# Tuning a minibinder for an Actinomycetota response regulator

The surface this binder covers on its target, a response regulator from Actinomycetota, consists of one face of a helix and a neighboring patch of loops and short helical stretches. It mixes nonpolar side chains with small polar ones.

Target sequence: MSEVVEEIANLRVLIVEDNNLTRISLASTCQLHGIEVVLEASSAKEAMNAITRNKDCNPNVALLDLDLGDGPTGIDLAWGLRRHNPLIGLVILSSYKDPRLTGRKLPELPEYAQYLIKSEVTDAEILIQSLLQSQHHDGSAEISKSNSHELTDSEINLLRLVWEGHSNSQIGKIKSITPKSVETAISRLSKKIDIEYSNEINQRILLAKFYQELTGKIS

Starting binder, a 65-residue miniprotein: MSRAERRFRRFLEKFDPAYVFKLAVLIQDGDPSFDEAVEVVRKWFPDKDEDDIREFVEFMMEELR

Predicted structure:
């Protein structure tokens, strides 16, 4: 207990979030719990400029929104920060349960980076624990991914294509497989995520809803 | 400091900032109706005044949408 309080007091956080109100709420949450916020930025460029200009601030952990609008992502920034300070802790905040759901080609997370899903931040303790955990460079603890469904890259891509409204023929062309193989893959995926099939139209609607729930979007 | 930011900081005096973050996430990711968002916030803060809850939700939806 007292060791955790000392660890919290030693955190010096950089917060990078393009939405002003969201950034203020994160900073206020940190400050309320004794975490020093030394820098705030609204973009990857602003963050790297601030680090360069404010060498005395020396953040030891960065809290980075994955989606920073146009320009470099929070993961791109995370790599830039690690090149500048190899020991910096990294926490990536995302609306997506899996970064592959963004629809963007993203680099891998840096080693020991924590990936935190925004909708799973139900209280400040989850945020605090992620910041503390990011200080460990030995992989001794990590944020669990949801274990209700372990989806492959191919399955995530298939869900996205269904959500976008592509026919089996179109998906087949995109994936270089037959429409029959697409139908089989959809059926296998539906069983894997426990969607009860009642008819063909209902199955695809349920898959699209599942994708929306994974991404937090409403089409 | 902008007028919107000053109003927002006054809401942070009334509402726990971690829950303010949760509402921001709900609005941006979930795209709720006004009434849906009010119902959620009422559940989070059952003892808060109804007018304060509605004013807060209205402000957040205006600023985040």

All structures and binding effects described here are computed, and only experiments could confirm them.

The binder's second helix supplies most of the starting contacts. Its F21 lies among target T22, L26, K118 and V121, while the first and fourth helices reach target L21 and I24. Each variant carries one substitution and is compared with the template, the best design so far.

## F8Y

With F8Y in place, the template is predicted to remain the better binder. In the binder's first helix, F8 rests against target L21 and I24. Tyrosine keeps both contacts and adds target S25, but its hydroxyl gains no hydrogen bond to the target. Bringing an unpaired polar group to a greasy patch may cost more than the extra contact returns, so F8 stays.

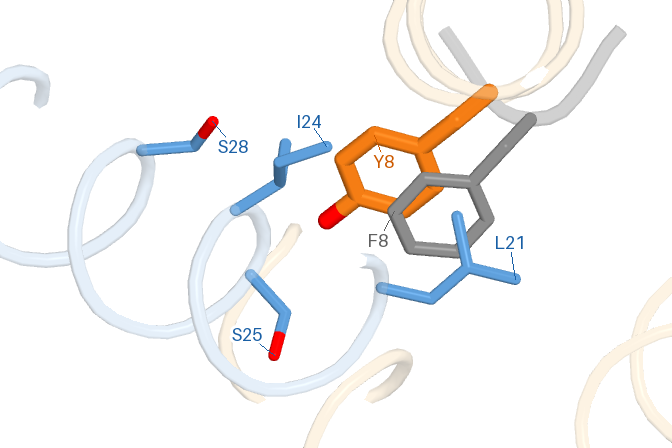
F8Y near target L21, I24, S25 and S28, with the old side chain in gray, the new one in orange and target residues in blue. The close-ups each come from a single predicted structure, whose polar contacts are dashed; the text follows the consensus of the predictions, so the two can differ.

## A18I

Under A18I, the modelled interface becomes stronger. A18, in the binder's second helix, makes a backbone hydrogen bond to target T29 and touches target A124. Isoleucine preserves both and extends the packing to target T29 and D123. The larger nonpolar side chain probably fills space that alanine leaves empty. This variant becomes the template.

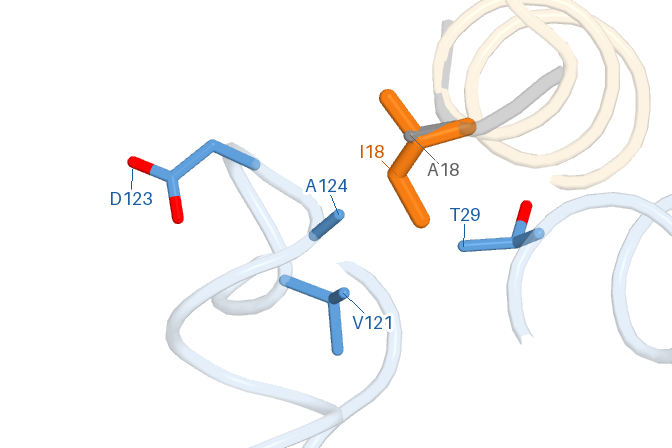
A18I with target T29, V121, D123 and A124.

## I18V

The I18V variant is expected to bind about as well as the template. Valine is one carbon shorter, yet it reaches the same target residues, T29, D123 and A124, and retains the backbone hydrogen bond. That carbon appears dispensable, but removing it brings no advantage, and I18 stays.

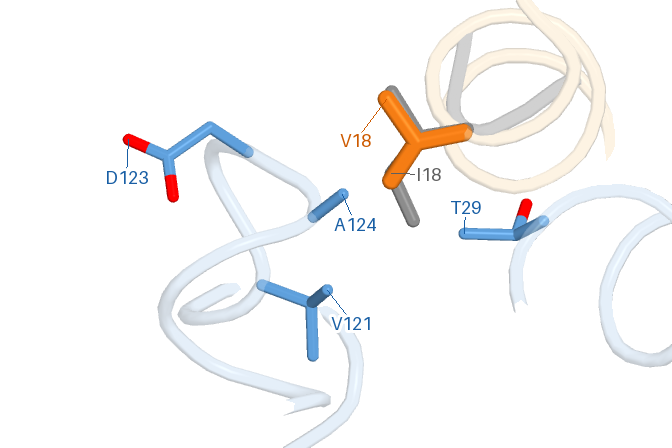
I18V with target T29, V121, D123 and A124.

## K22R

Bearing K22R, the binder is predicted to hold the target more strongly. In the template, K22 of the second helix lies against target T122 and hydrogen-bonds to its backbone. Arginine does the same, so the contacts alone do not explain the gain. Its flat guanidinium group, with several hydrogen-bond donors, may meet the backbone at a better angle. R22 joins I18 in the template.

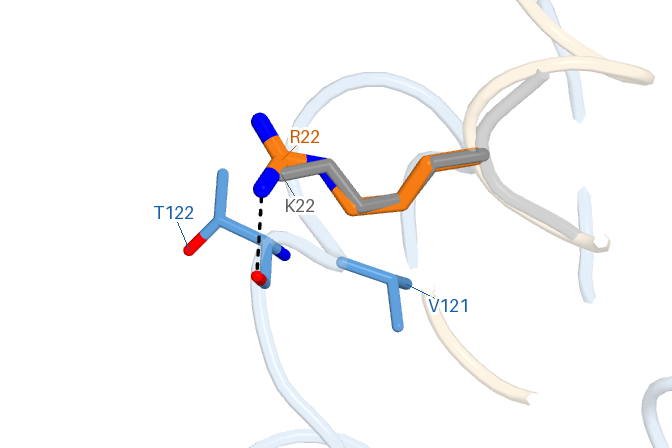
K22R beside target V121 and T122.

## P17I

If P17I is made, the template is predicted to be by far the better binder. P17, at the start of the binder's second helix, nestles against target S28, T29 and L32. Isoleucine keeps these and adds target S25, while binder M60 reaches target L21. However, the neighboring binder I18 loses both its hydrogen bond and its packing with target T29. The bulkier residue seems to unseat this end of the helix, and proline is retained.

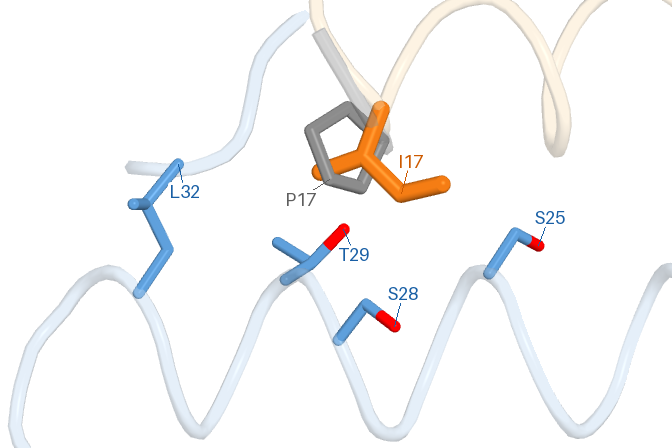
P17I with target S25, S28, T29 and L32.

## I18Q

Under I18Q, the computed interface becomes much weaker. Glutamine keeps the backbone hydrogen bond to target T29 and the contacts with target D123 and A124, but no longer packs against T29. It adds a hydrogen bond to the backbone of A124, and other gains include one between binder Q28 and target T22.

Extra hydrogen bonds need not help, because a polar group gives up its bonds to water on entering an interface. This site probably prefers a nonpolar side chain, and I18 remains.

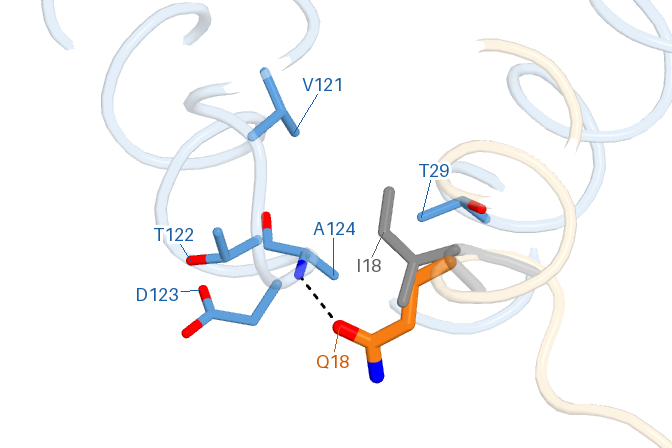
I18Q with target T29, V121, T122, D123 and A124.

## I18L

The I18L variant should, by prediction, bind about as tightly as the template. Leucine reproduces isoleucine's contacts with target T29, D123 and A124, including the backbone hydrogen bond, and binder E5 gains a contact with target I24. The site appears indifferent to where the side chain branches. The template is unchanged.

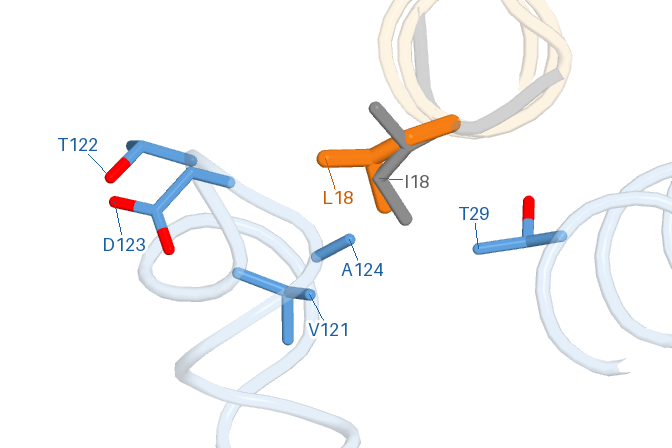
I18L with target T29, V121, T122, D123 and A124.

## D29E

Bearing D29E, the binder has essentially unchanged predicted affinity. D29, at the far end of the second helix, hydrogen-bonds to S95 in a target loop. The longer glutamate keeps that bond and also leans against the serine, while binder E5 again touches target I24. Either acidic residue seems able to serve here, and D29 stays.

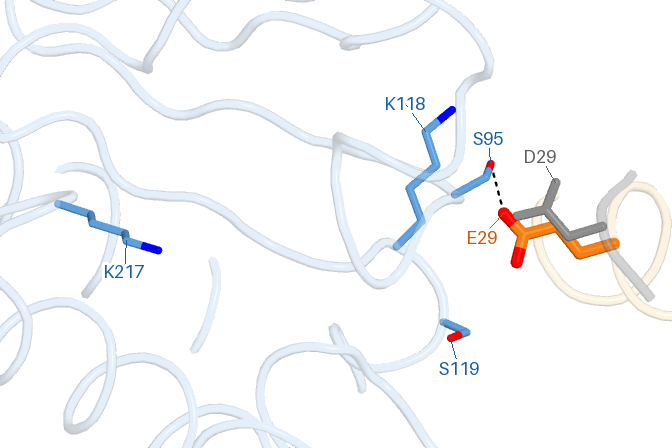
D29E near target S95, K118, S119 and K217.

## P17K

If P17K goes ahead, the template is expected to bind far better than the variant. Lysine still touches target S28 and L32 but loses proline's contact with target T29. Proline is compact, rigid and well suited to the first turn of a helix. Since isoleucine and lysine both fare badly, those properties probably matter more than reach. P17 is kept.

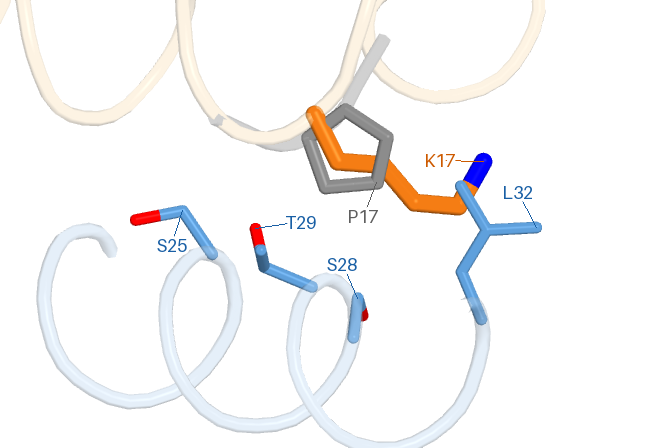
P17K with target S25, S28, T29 and L32.

## R22Y

Under R22Y, the predicted interface becomes weaker. Tyrosine lies against target S119 and T122, and binder E5 and I18 gain contacts with target I24 and V121, respectively. The hydrogen bond to the target's T122 backbone disappears, however. Losing that bond, or the positive charge that lysine and arginine share, plausibly outweighs the added packing. R22 stays.

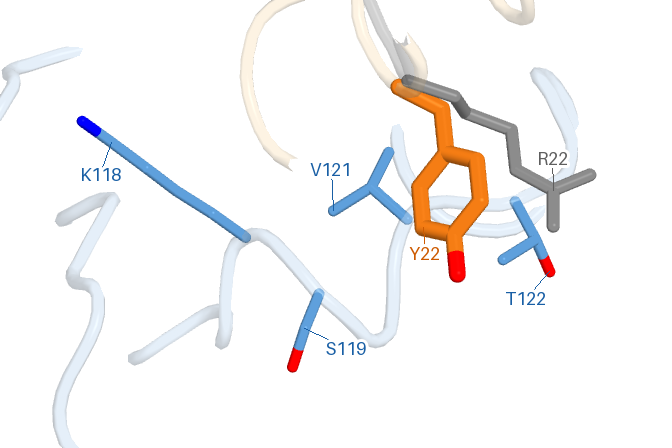
R22Y with target K118, S119, V121 and T122.

## A24I

The A24I variant is predicted to bind more tightly than the template. A24, in the binder's second helix, only grazes target T22, whereas isoleucine makes firm contact with target L21. Binder L64 loses its contact with that leucine, and binder E5 gains one with target I24. A nonpolar side chain on the central helix probably covers target L21 more effectively. The substitution is carried forward alongside A18I and K22R.

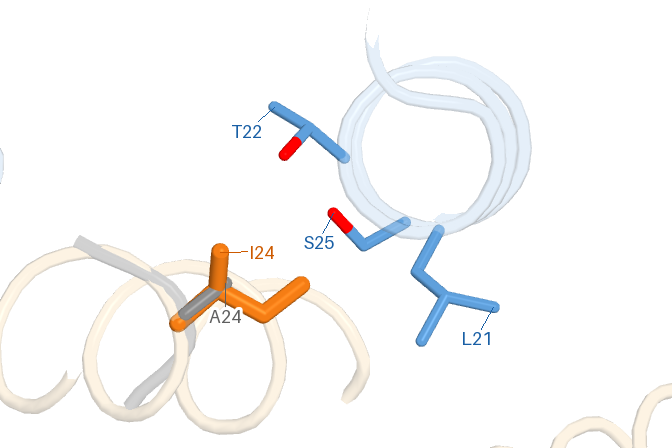
A24I with target L21, T22 and S25.

## Q28M

Bearing Q28M, the binder is computed to bind with about the same strength. Q28 of the second helix only brushes target N19 and T22, and methionine brushes N19 alone. Neither engages the target closely, which may be why exchanging polar for nonpolar matters little. Q28 remains.

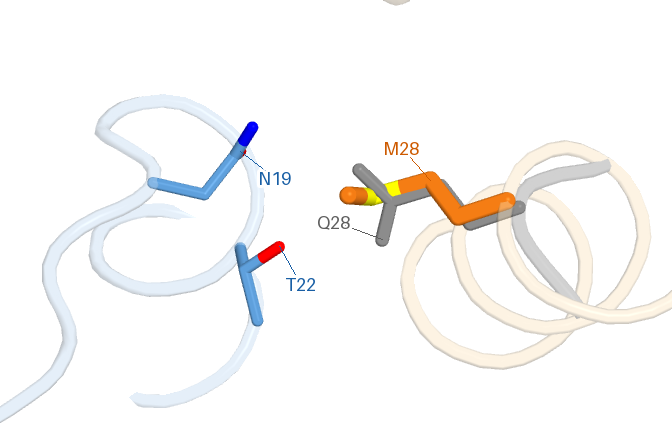
Q28M near target N19 and T22.

## Y19Q

If Y19Q is introduced, the variant roughly matches the template in predicted binding. Y19, in the binder's second helix, has only a glancing contact with target T122. Glutamine hydrogen-bonds to that residue's backbone, but binder R22 loses its own bond there. Likewise, binder I18 gains target V121 while binder V20 loses target S25. These exchanges appear to cancel, and Y19 stays.

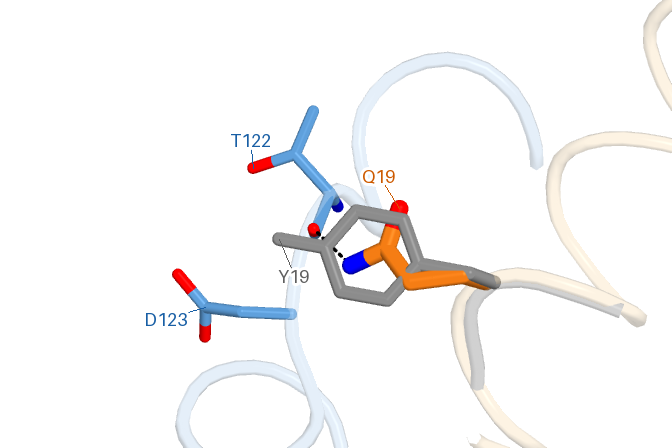
Y19Q near target T122 and D123.

## D16P

Under D16P, the modelled interface is neither clearly stronger nor clearly weaker. D16 sits in the loop before the binder's second helix and scarcely reaches target L32. Proline makes no lasting contact with the target, so there seems to be little to lose or gain. D16 is kept.

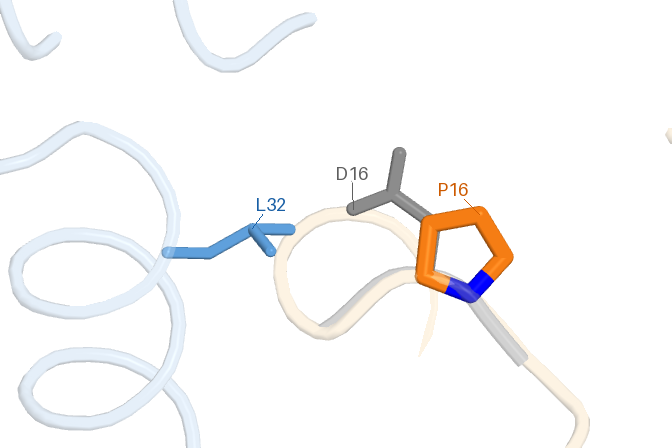
D16P near target L32.

## I18F

The I18F variant is expected to bind about as well as the template. Phenylalanine preserves isoleucine's contacts and extends to target V121 and T122, while binder E5 gains a hydrogen bond to target N20. Binder F21, however, loses its contact with target V121. The new ring may simply take over surface that its neighbor already covered. I18 is retained.

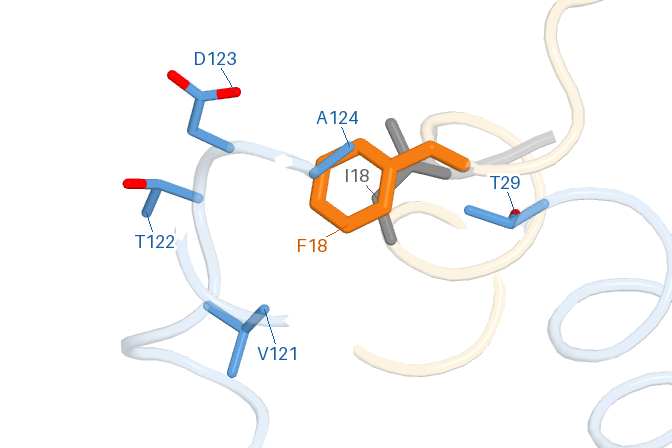
I18F with target T29, V121, T122, D123 and A124.

## The resulting design

The best design overall is A18I/K22R/A24I. It is predicted to bind far better than the starting binder, and its interface is modelled with confidence.

Final sequence: MSRAERRFRRFLEKFDPIYVFRLIVLIQDGDPSFDEAVEVVRKWFPDKDEDDIREFVEFMMEELR

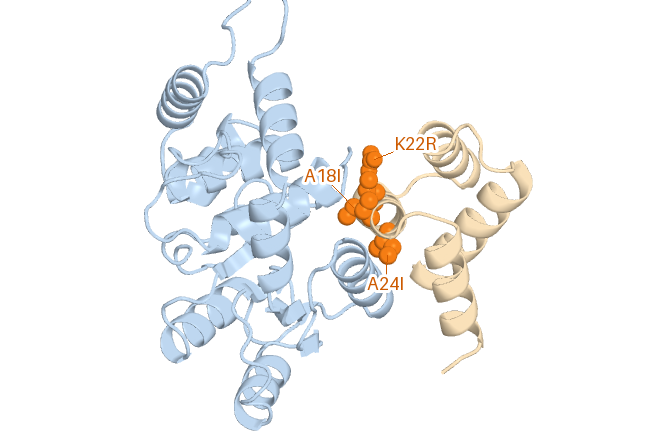
The final complex, with the target in pale blue, the binder in pale orange and side chains that differ from the start as orange spheres.

## What this target wants from a binder

The predictions favor an interface centered on the binder's second helix. It begins with proline at 17, against target S28, T29 and L32, followed by a nonpolar residue larger than alanine at 18. Isoleucine, valine, leucine and phenylalanine perform similarly there. Arginine is preferred at binder position 22, where it bonds to the target's T122 backbone. Isoleucine at 24 and phenylalanine at 8 cover target L21, and either aspartate or glutamate at 29 pairs with target S95.

Binder V20, F21 and V25 also contribute nonpolar contacts, although no variant tests them. Binder positions 16, 19 and 28 each tolerate the one substitution tried.

The predictions disfavor replacing P17 with isoleucine or lysine, placing glutamine at 18, and placing tyrosine at 8 or 22. Several of these changes add contacts, so a new contact should be weighed against its chemical fit and whatever it displaces.